Client: The target is cytochrome C, with the sequence: MATTAAQAISPAEQRGKTLALTYCAKCHAVDRHSESPLKIAPPFRTLHTRYPIDELGEALAEGIDTGHPTMPMFRFEPDQVNDLLAYLRTLE

The starting minibinder is: QSFISGAEMLEIARRVLRRYPDDAEVARRRIEIPMDLLGFDPEENPEAAAEIRRRLEELAARQ

Computed backbone of the complex, before any changes:
């Protein structure tokens, strides 16, 4: 299994997959084939057709500021963003 | 069935428009990405969807 680069993902890609499963999979399909649990939430494999992946990364690193004191800013650290994007690119 | 309410999405949009008052393309992306990621449903939130669209069109017209 680990003997072929085409069948093995990098450590960054594996960490990105784990982040997607941990934070996103409740609503989004994060694999190559499934449907999103939430109908309106686009599958991750389609996001690159909606906007450049780097712009998604900038938004996640900047954070989503809701303005509500009880709702935390949804933000990833730069290394987490890079790992998530590495995984997303494997789905293109 | 929406993960984020229309009021919450509207507030995100207002903050983005305040942060990027002169760049309609960046503002649009910074609003559209959260709509996708947080599961904003325009059919369940038609007033919020219309207001967001209107504000983005106004900003683009000023460009």
């Amino acid at each position: 299994m680990a003997t072929t680069a085409a069948q093995a993902i990098s450590p960054a890609e594996q960490r990105g997959k784990t982040l997607a499963l941990t934070y996103c999979a409740k609503c989004h399909a994060v694999d190559r084939h499934s449907e999103s649990p939430l109908k309106i939430a686009p599958p991750f494999r389609t996001l690159h057709t909606r906007y450049p992946i780097d712009e998604l990364g900038e938004a996640l690193a900047e954070g989503i500021d809701t303005g509500h004191p009880t709702m935390p800013m949804f933000r990833f650290e730069p290394d987490q963003v890079n790992d998530l994007l590495a995984y997303l690119r494997t789905l293109e | 069935q929406s993960f984020i309410s229309g009021a919450e999405m509207l507030e995100i949009a207002r903050r983005v428009l305040r942060r990027y008052p002169d760049d309609a393309e960046v503002a649009r992306r910074r609003i559209e990405i959260p709509m996708d990621l947080l599961g904003f449903d325009p059919e369940e939130n038609p007033e919020a969807a219309a207001e967001i669209r209107r504000r983005l069109e106004e900003l683009a017209a000023r460009q």

Consultant: All structures and binding effects discussed here are computed predictions, not measurements.

Client: The first round is Y20H, in a binder loop where tyrosine hydrogen-bonds to target E62. Is it an upgrade or a downgrade for binding?

Consultant: A predicted upgrade. Histidine keeps the hydrogen bond, and binder D41 gains contact with target I40. The smaller ring may fit better beside the glutamate. This variant becomes the parent sequence, the best so far and the base for further replacements.

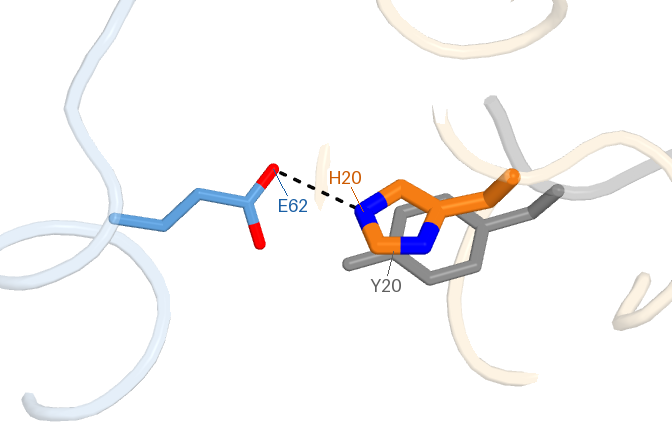
Y20H beside target E62, with the old side chain gray, the new one orange and target residues blue. Throughout, dashed lines are the polar contacts of just the one model drawn; only those that persist from model to model count as bonds in the text.

Client: Binder loop residue S2 only grazes target I40. Does S2A send binding up, down, or leave it flat?

Consultant: Flat, by prediction. Alanine finds no lasting contact, so the serine hydroxyl probably adds little. The parent sequence keeps S2.

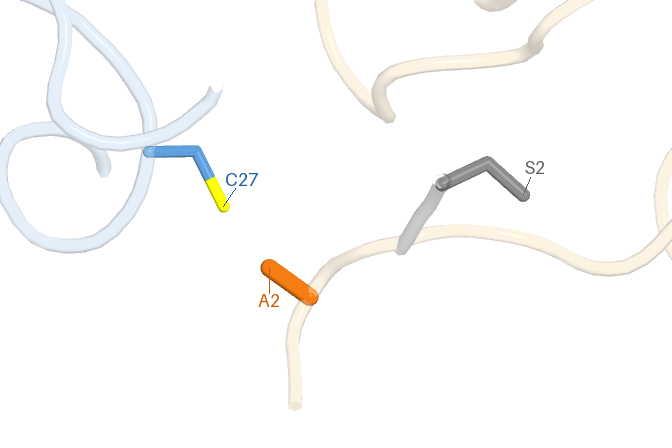
S2A near target C27, with the old binder overlaid on the new pose.

Client: R30, in the binder's second helix, lies against target E58 and A59 and forms salt bridges with E58 and E62. Is binding gained or reduced with R30V?

Consultant: Greatly reduced in the prediction, so R30 stays. No reliable bound arrangement emerges to inspect, but a short, uncharged valine cannot supply those salt bridges, which is a likely cause.

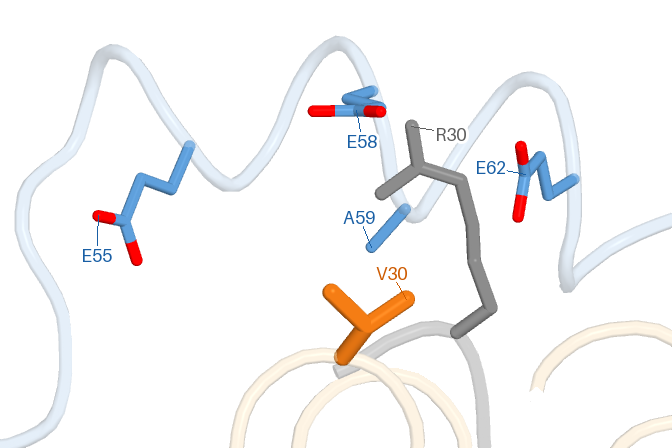
R30V with target E55, E58, A59 and E62.

Client: Binder E25, in the same helix, has no stable target contact. Is the E25R variant a poorer binder than the parent sequence?

Consultant: No, it is predicted to bind better. Arginine forms a salt bridge with target E55. Swapping a negative charge for a long, positive side chain probably suits this acidic stretch of the target. E25R joins Y20H in the parent sequence.

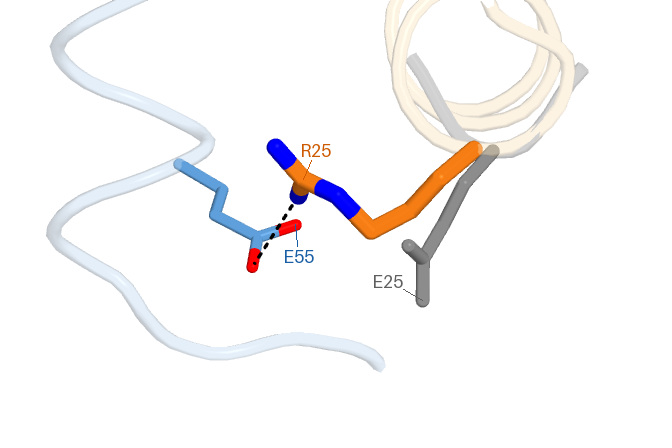
E25R with target E55.

Client: Binder R30 now touches target E58, A59 and E62, with a salt bridge to E62. Would you classify binding with R30Q as increased, decreased, or unchanged?

Consultant: Sharply decreased, as modelled. Glutamine only brushes those residues and target E55, and a new contact between binder E8 and target M71 does not compensate. Polarity without charge seems insufficient, and R30 stays.

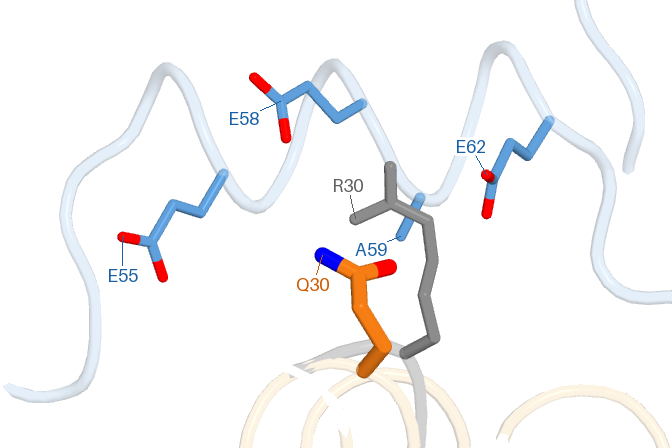
R30Q with target E55, E58, A59 and E62.

Client: R30N puts asparagine in place of that same arginine bridging to target E62. Upgrade or downgrade?

Consultant: A large predicted downgrade, and it is dropped. The binder cannot be placed on the target with confidence. Asparagine is neutral and shorter than glutamine, so it presumably lacks both charge and reach.

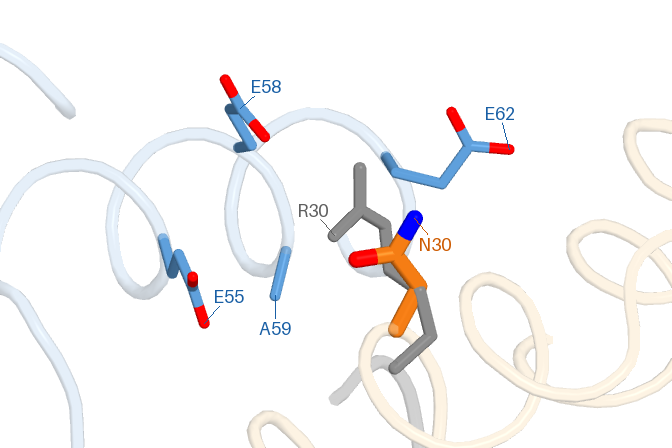
R30N with target E55, E58, A59 and E62.

Client: Binder R25 has its salt bridge to target E55. Up, down, or flat: how does R25W affect binding?

Consultant: Down, in the prediction. Tryptophan rests against E55, as does binder I33 now, but the salt bridge is gone, and so is the one from binder R29 to E55. Extra packing apparently cannot make up for those polar interactions. R25 stays.

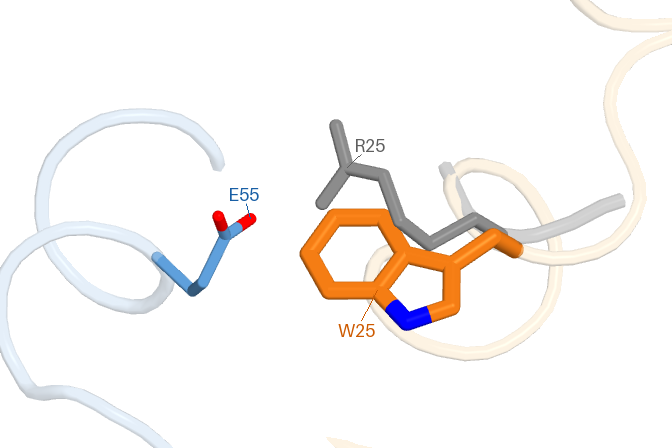
R25W with target E55.

Client: I33, in the binder's second helix, nestles against target Y51, L56 and A59. Is binding gained or reduced with I33A?

Consultant: Predicted binding is greatly reduced, with no dependable docked structure. Alanine is probably too small to cover the hydrophobic patch that isoleucine buries. The parent sequence keeps I33.

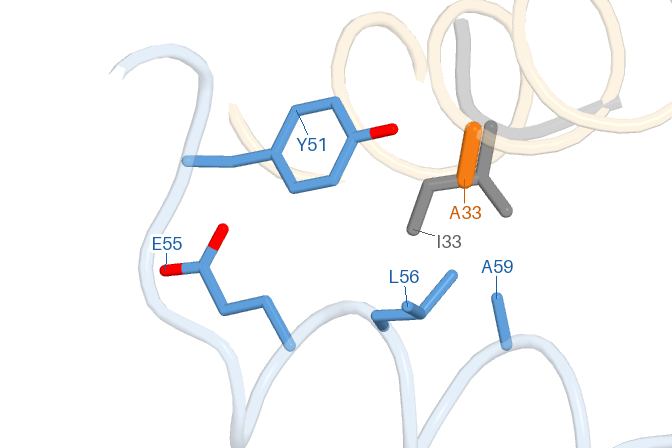
I33A with target Y51, E55, L56 and A59.

Client: Binder H20 hydrogen-bonds to target E62, and H20Y restores the original tyrosine. Is that a poorer binder than the parent sequence?

Consultant: Yes, it is predicted to be poorer, in agreement with the first round. Tyrosine keeps the hydrogen bond and even adds packing against E62, so the contacts do not explain the preference. H20 stays.

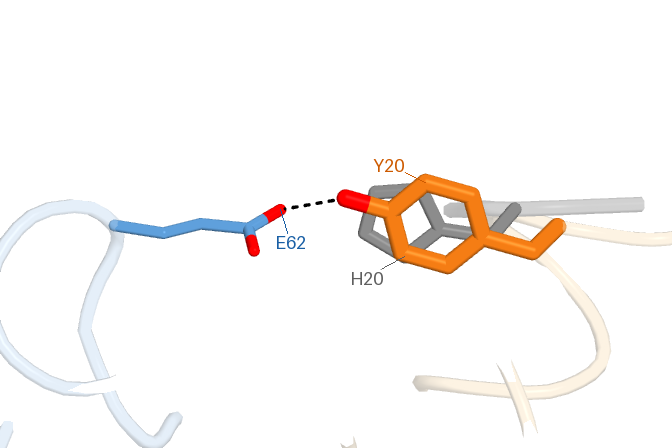
H20Y with target E62.

Client: P34, in the binder's second helix, touches target I64. Is binding increased, decreased, or unchanged with P34Y?

Consultant: Increased, as computed. Tyrosine lies against target A59 and I64 and hydrogen-bonds to the backbone of A59, while binder L37 gains contact with target F74. The ring likely fills space while its hydroxyl anchors it, and removing proline may also steady the helix. P34Y enters the parent sequence.

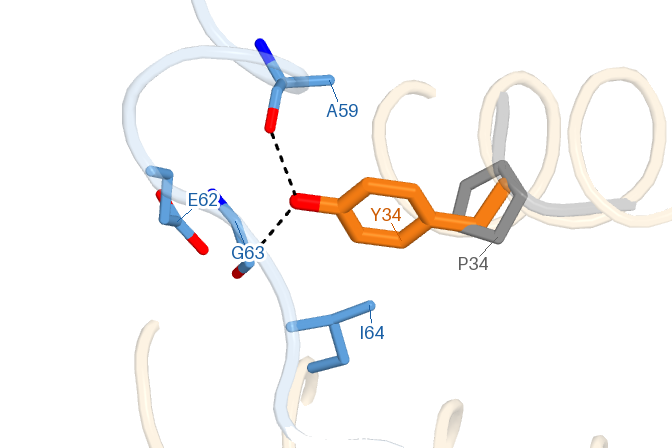
P34Y with target A59, E62, G63 and I64.

Client: R55, in the binder's third helix, makes no persistent target contact. Is R55L an upgrade or a downgrade?

Consultant: Neither, the prediction is a sideways move. Leucine does not engage the target either, probably because the position lies outside the interface. It is not carried forward.

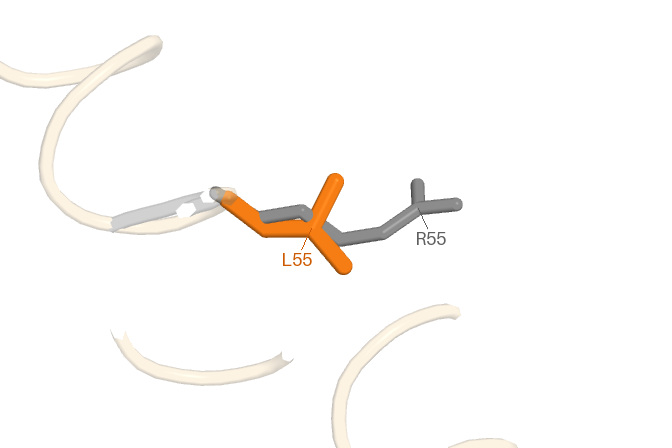
R55L, with no target residue near enough to draw.

Client: Binder H20 now both hydrogen-bonds to target E62 and rests against it. Up, down, or flat for H20E?

Consultant: Far down, by prediction, so H20 stays. Glutamate holds no stable contact, and binder R30 loses its packing against E62. Repulsion between the two glutamates is the likely cause. New contacts from binder F3 to target C27 and binder L38 to target I64 do not offset it.

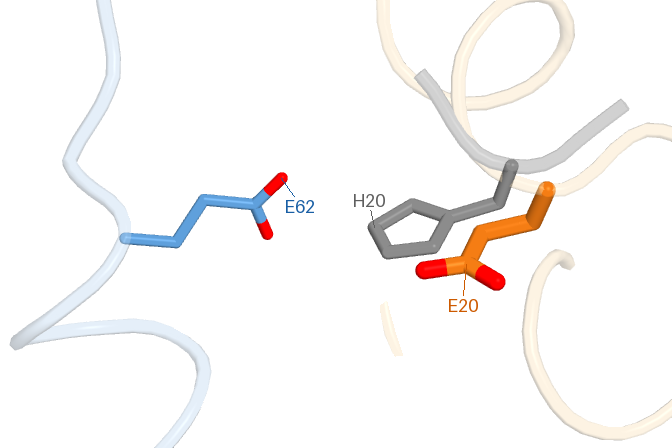
H20E with target E62.

Client: R25H replaces the binder arginine that pairs with target E55. Is binding gained or reduced?

Consultant: Neither, modelled binding is about the same. Histidine hydrogen-bonds to E55. Given the tryptophan result, this suggests that a polar link to E55 matters, though it need not be a salt bridge. The parent sequence keeps R25.

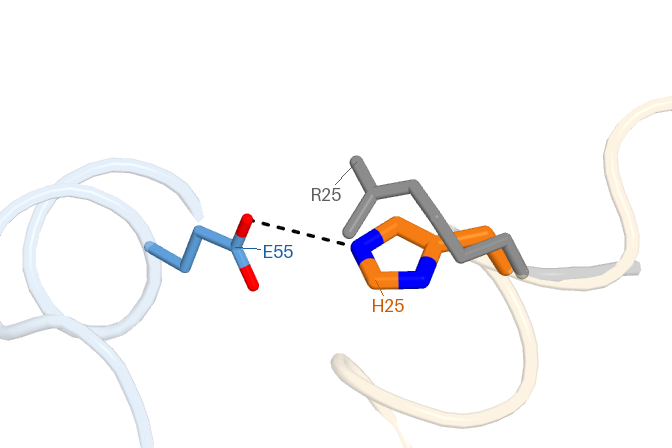
R25H with target E55.

Client: Binder R30 currently contacts target E58, A59 and E62, with salt bridges to both glutamates. Is the R30K variant a poorer binder than the parent sequence?

Consultant: Yes, it is expected to be poorer. Lysine keeps the packing and salt bridge with E62 but loses E58 and A59, although binder F3 and L38 pick up target C27 and F74, respectively. Charge seems to do only part of the job, with arginine's broad, forked tip better able to span both glutamates. R30 stays.

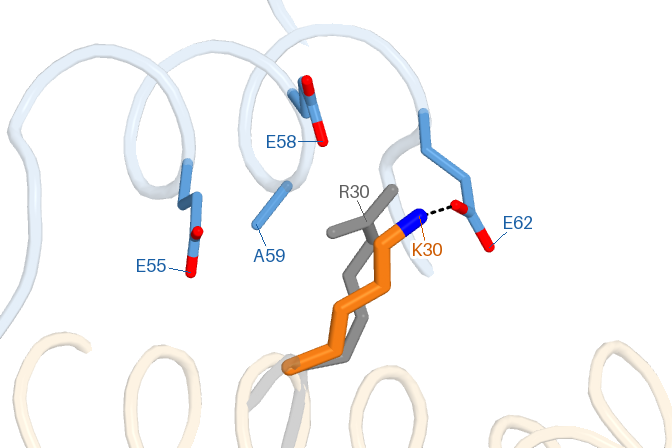
R30K with target E55, E58, A59 and E62.

Client: Q1, in the binder's opening loop, makes only glancing contact with target L38. Would you classify binding with Q1W as increased, decreased, or unchanged?

Consultant: Decreased in the prediction, so Q1 stays. Tryptophan does settle against target L38, and the contacts offer no clear reason for the loss.

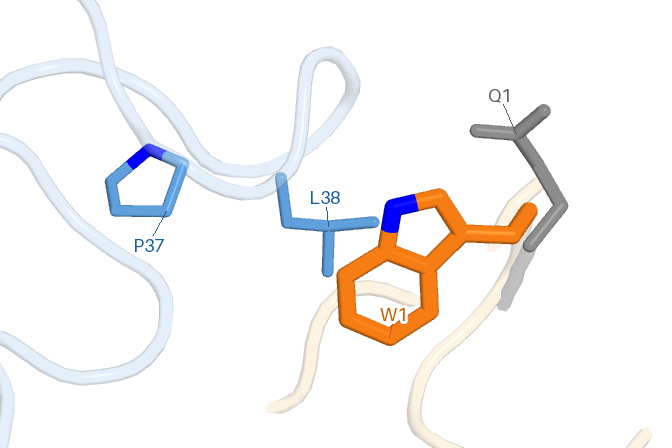
Q1W with target P37 and L38.

Client: Binder loop residue E44 has no lasting contact with the target. Is E44Q an upgrade or a downgrade?

Consultant: Neither, computed binding hardly moves. Glutamine also finds no partner, though binder F3 gains contact with target C27. This charge appears to matter little, and the parent sequence stands.

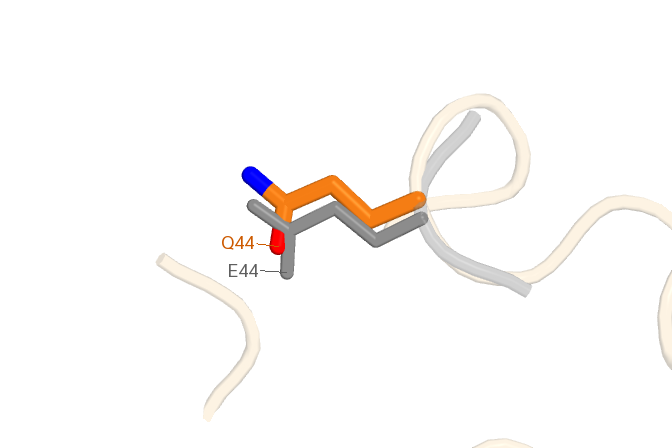
E44Q, with no target residue near enough to draw.

Client: Which design comes out best overall?

Consultant: The Y20H/E25R/P34Y variant, predicted to bind far better than the starting design, with a confidently modelled interface. Its sequence is: QSFISGAEMLEIARRVLRRHPDDARVARRRIEIYMDLLGFDPEENPEAAAEIRRRLEELAARQ

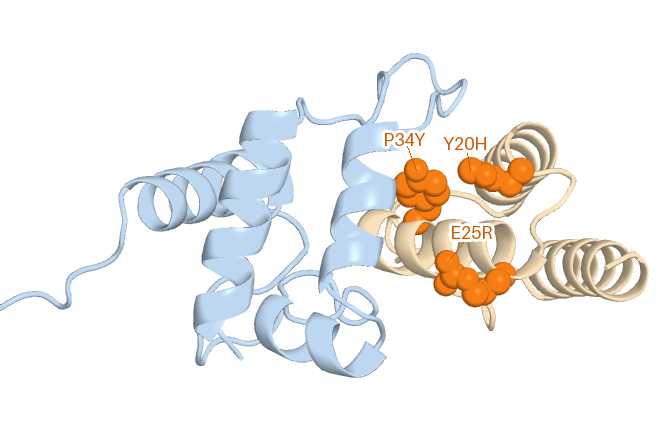
The final complex, with the target pale blue, the binder pale orange and the Y20H/E25R/P34Y side chains as orange spheres.

Client: What does this target want from a binder?

Consultant: The predictions favor positive charges and hydrogen-bond donors facing the target's acidic E55, E58, E62 and D65. Binder position 30 is especially demanding: arginine bridges E58 and E62, lysine falls short, and valine, glutamine and asparagine do far worse. Position 25 takes arginine or histidine for target E55, and position 20 prefers histidine for target E62. Binder R15, R19 and R29 add salt bridges to target D65, E62 and E55, respectively, and binder D36 pairs with target R50, though no round tests these four.

They also favor substantial side chains over the neighboring hydrophobic surface. That means isoleucine at binder position 33, against target Y51, L56 and A59, and tyrosine at 34, against target A59 and I64 with a backbone hydrogen bond. Binder I12 and L37, both untested, extend this packing.

The predictions argue against an acid at binder position 20 or 25, tryptophan at 1 or 25, shrinking I33 to alanine, and giving up R30. The replacements tried at 2, 44 and 55 make little difference, and an added contact alone does not ensure better predicted binding.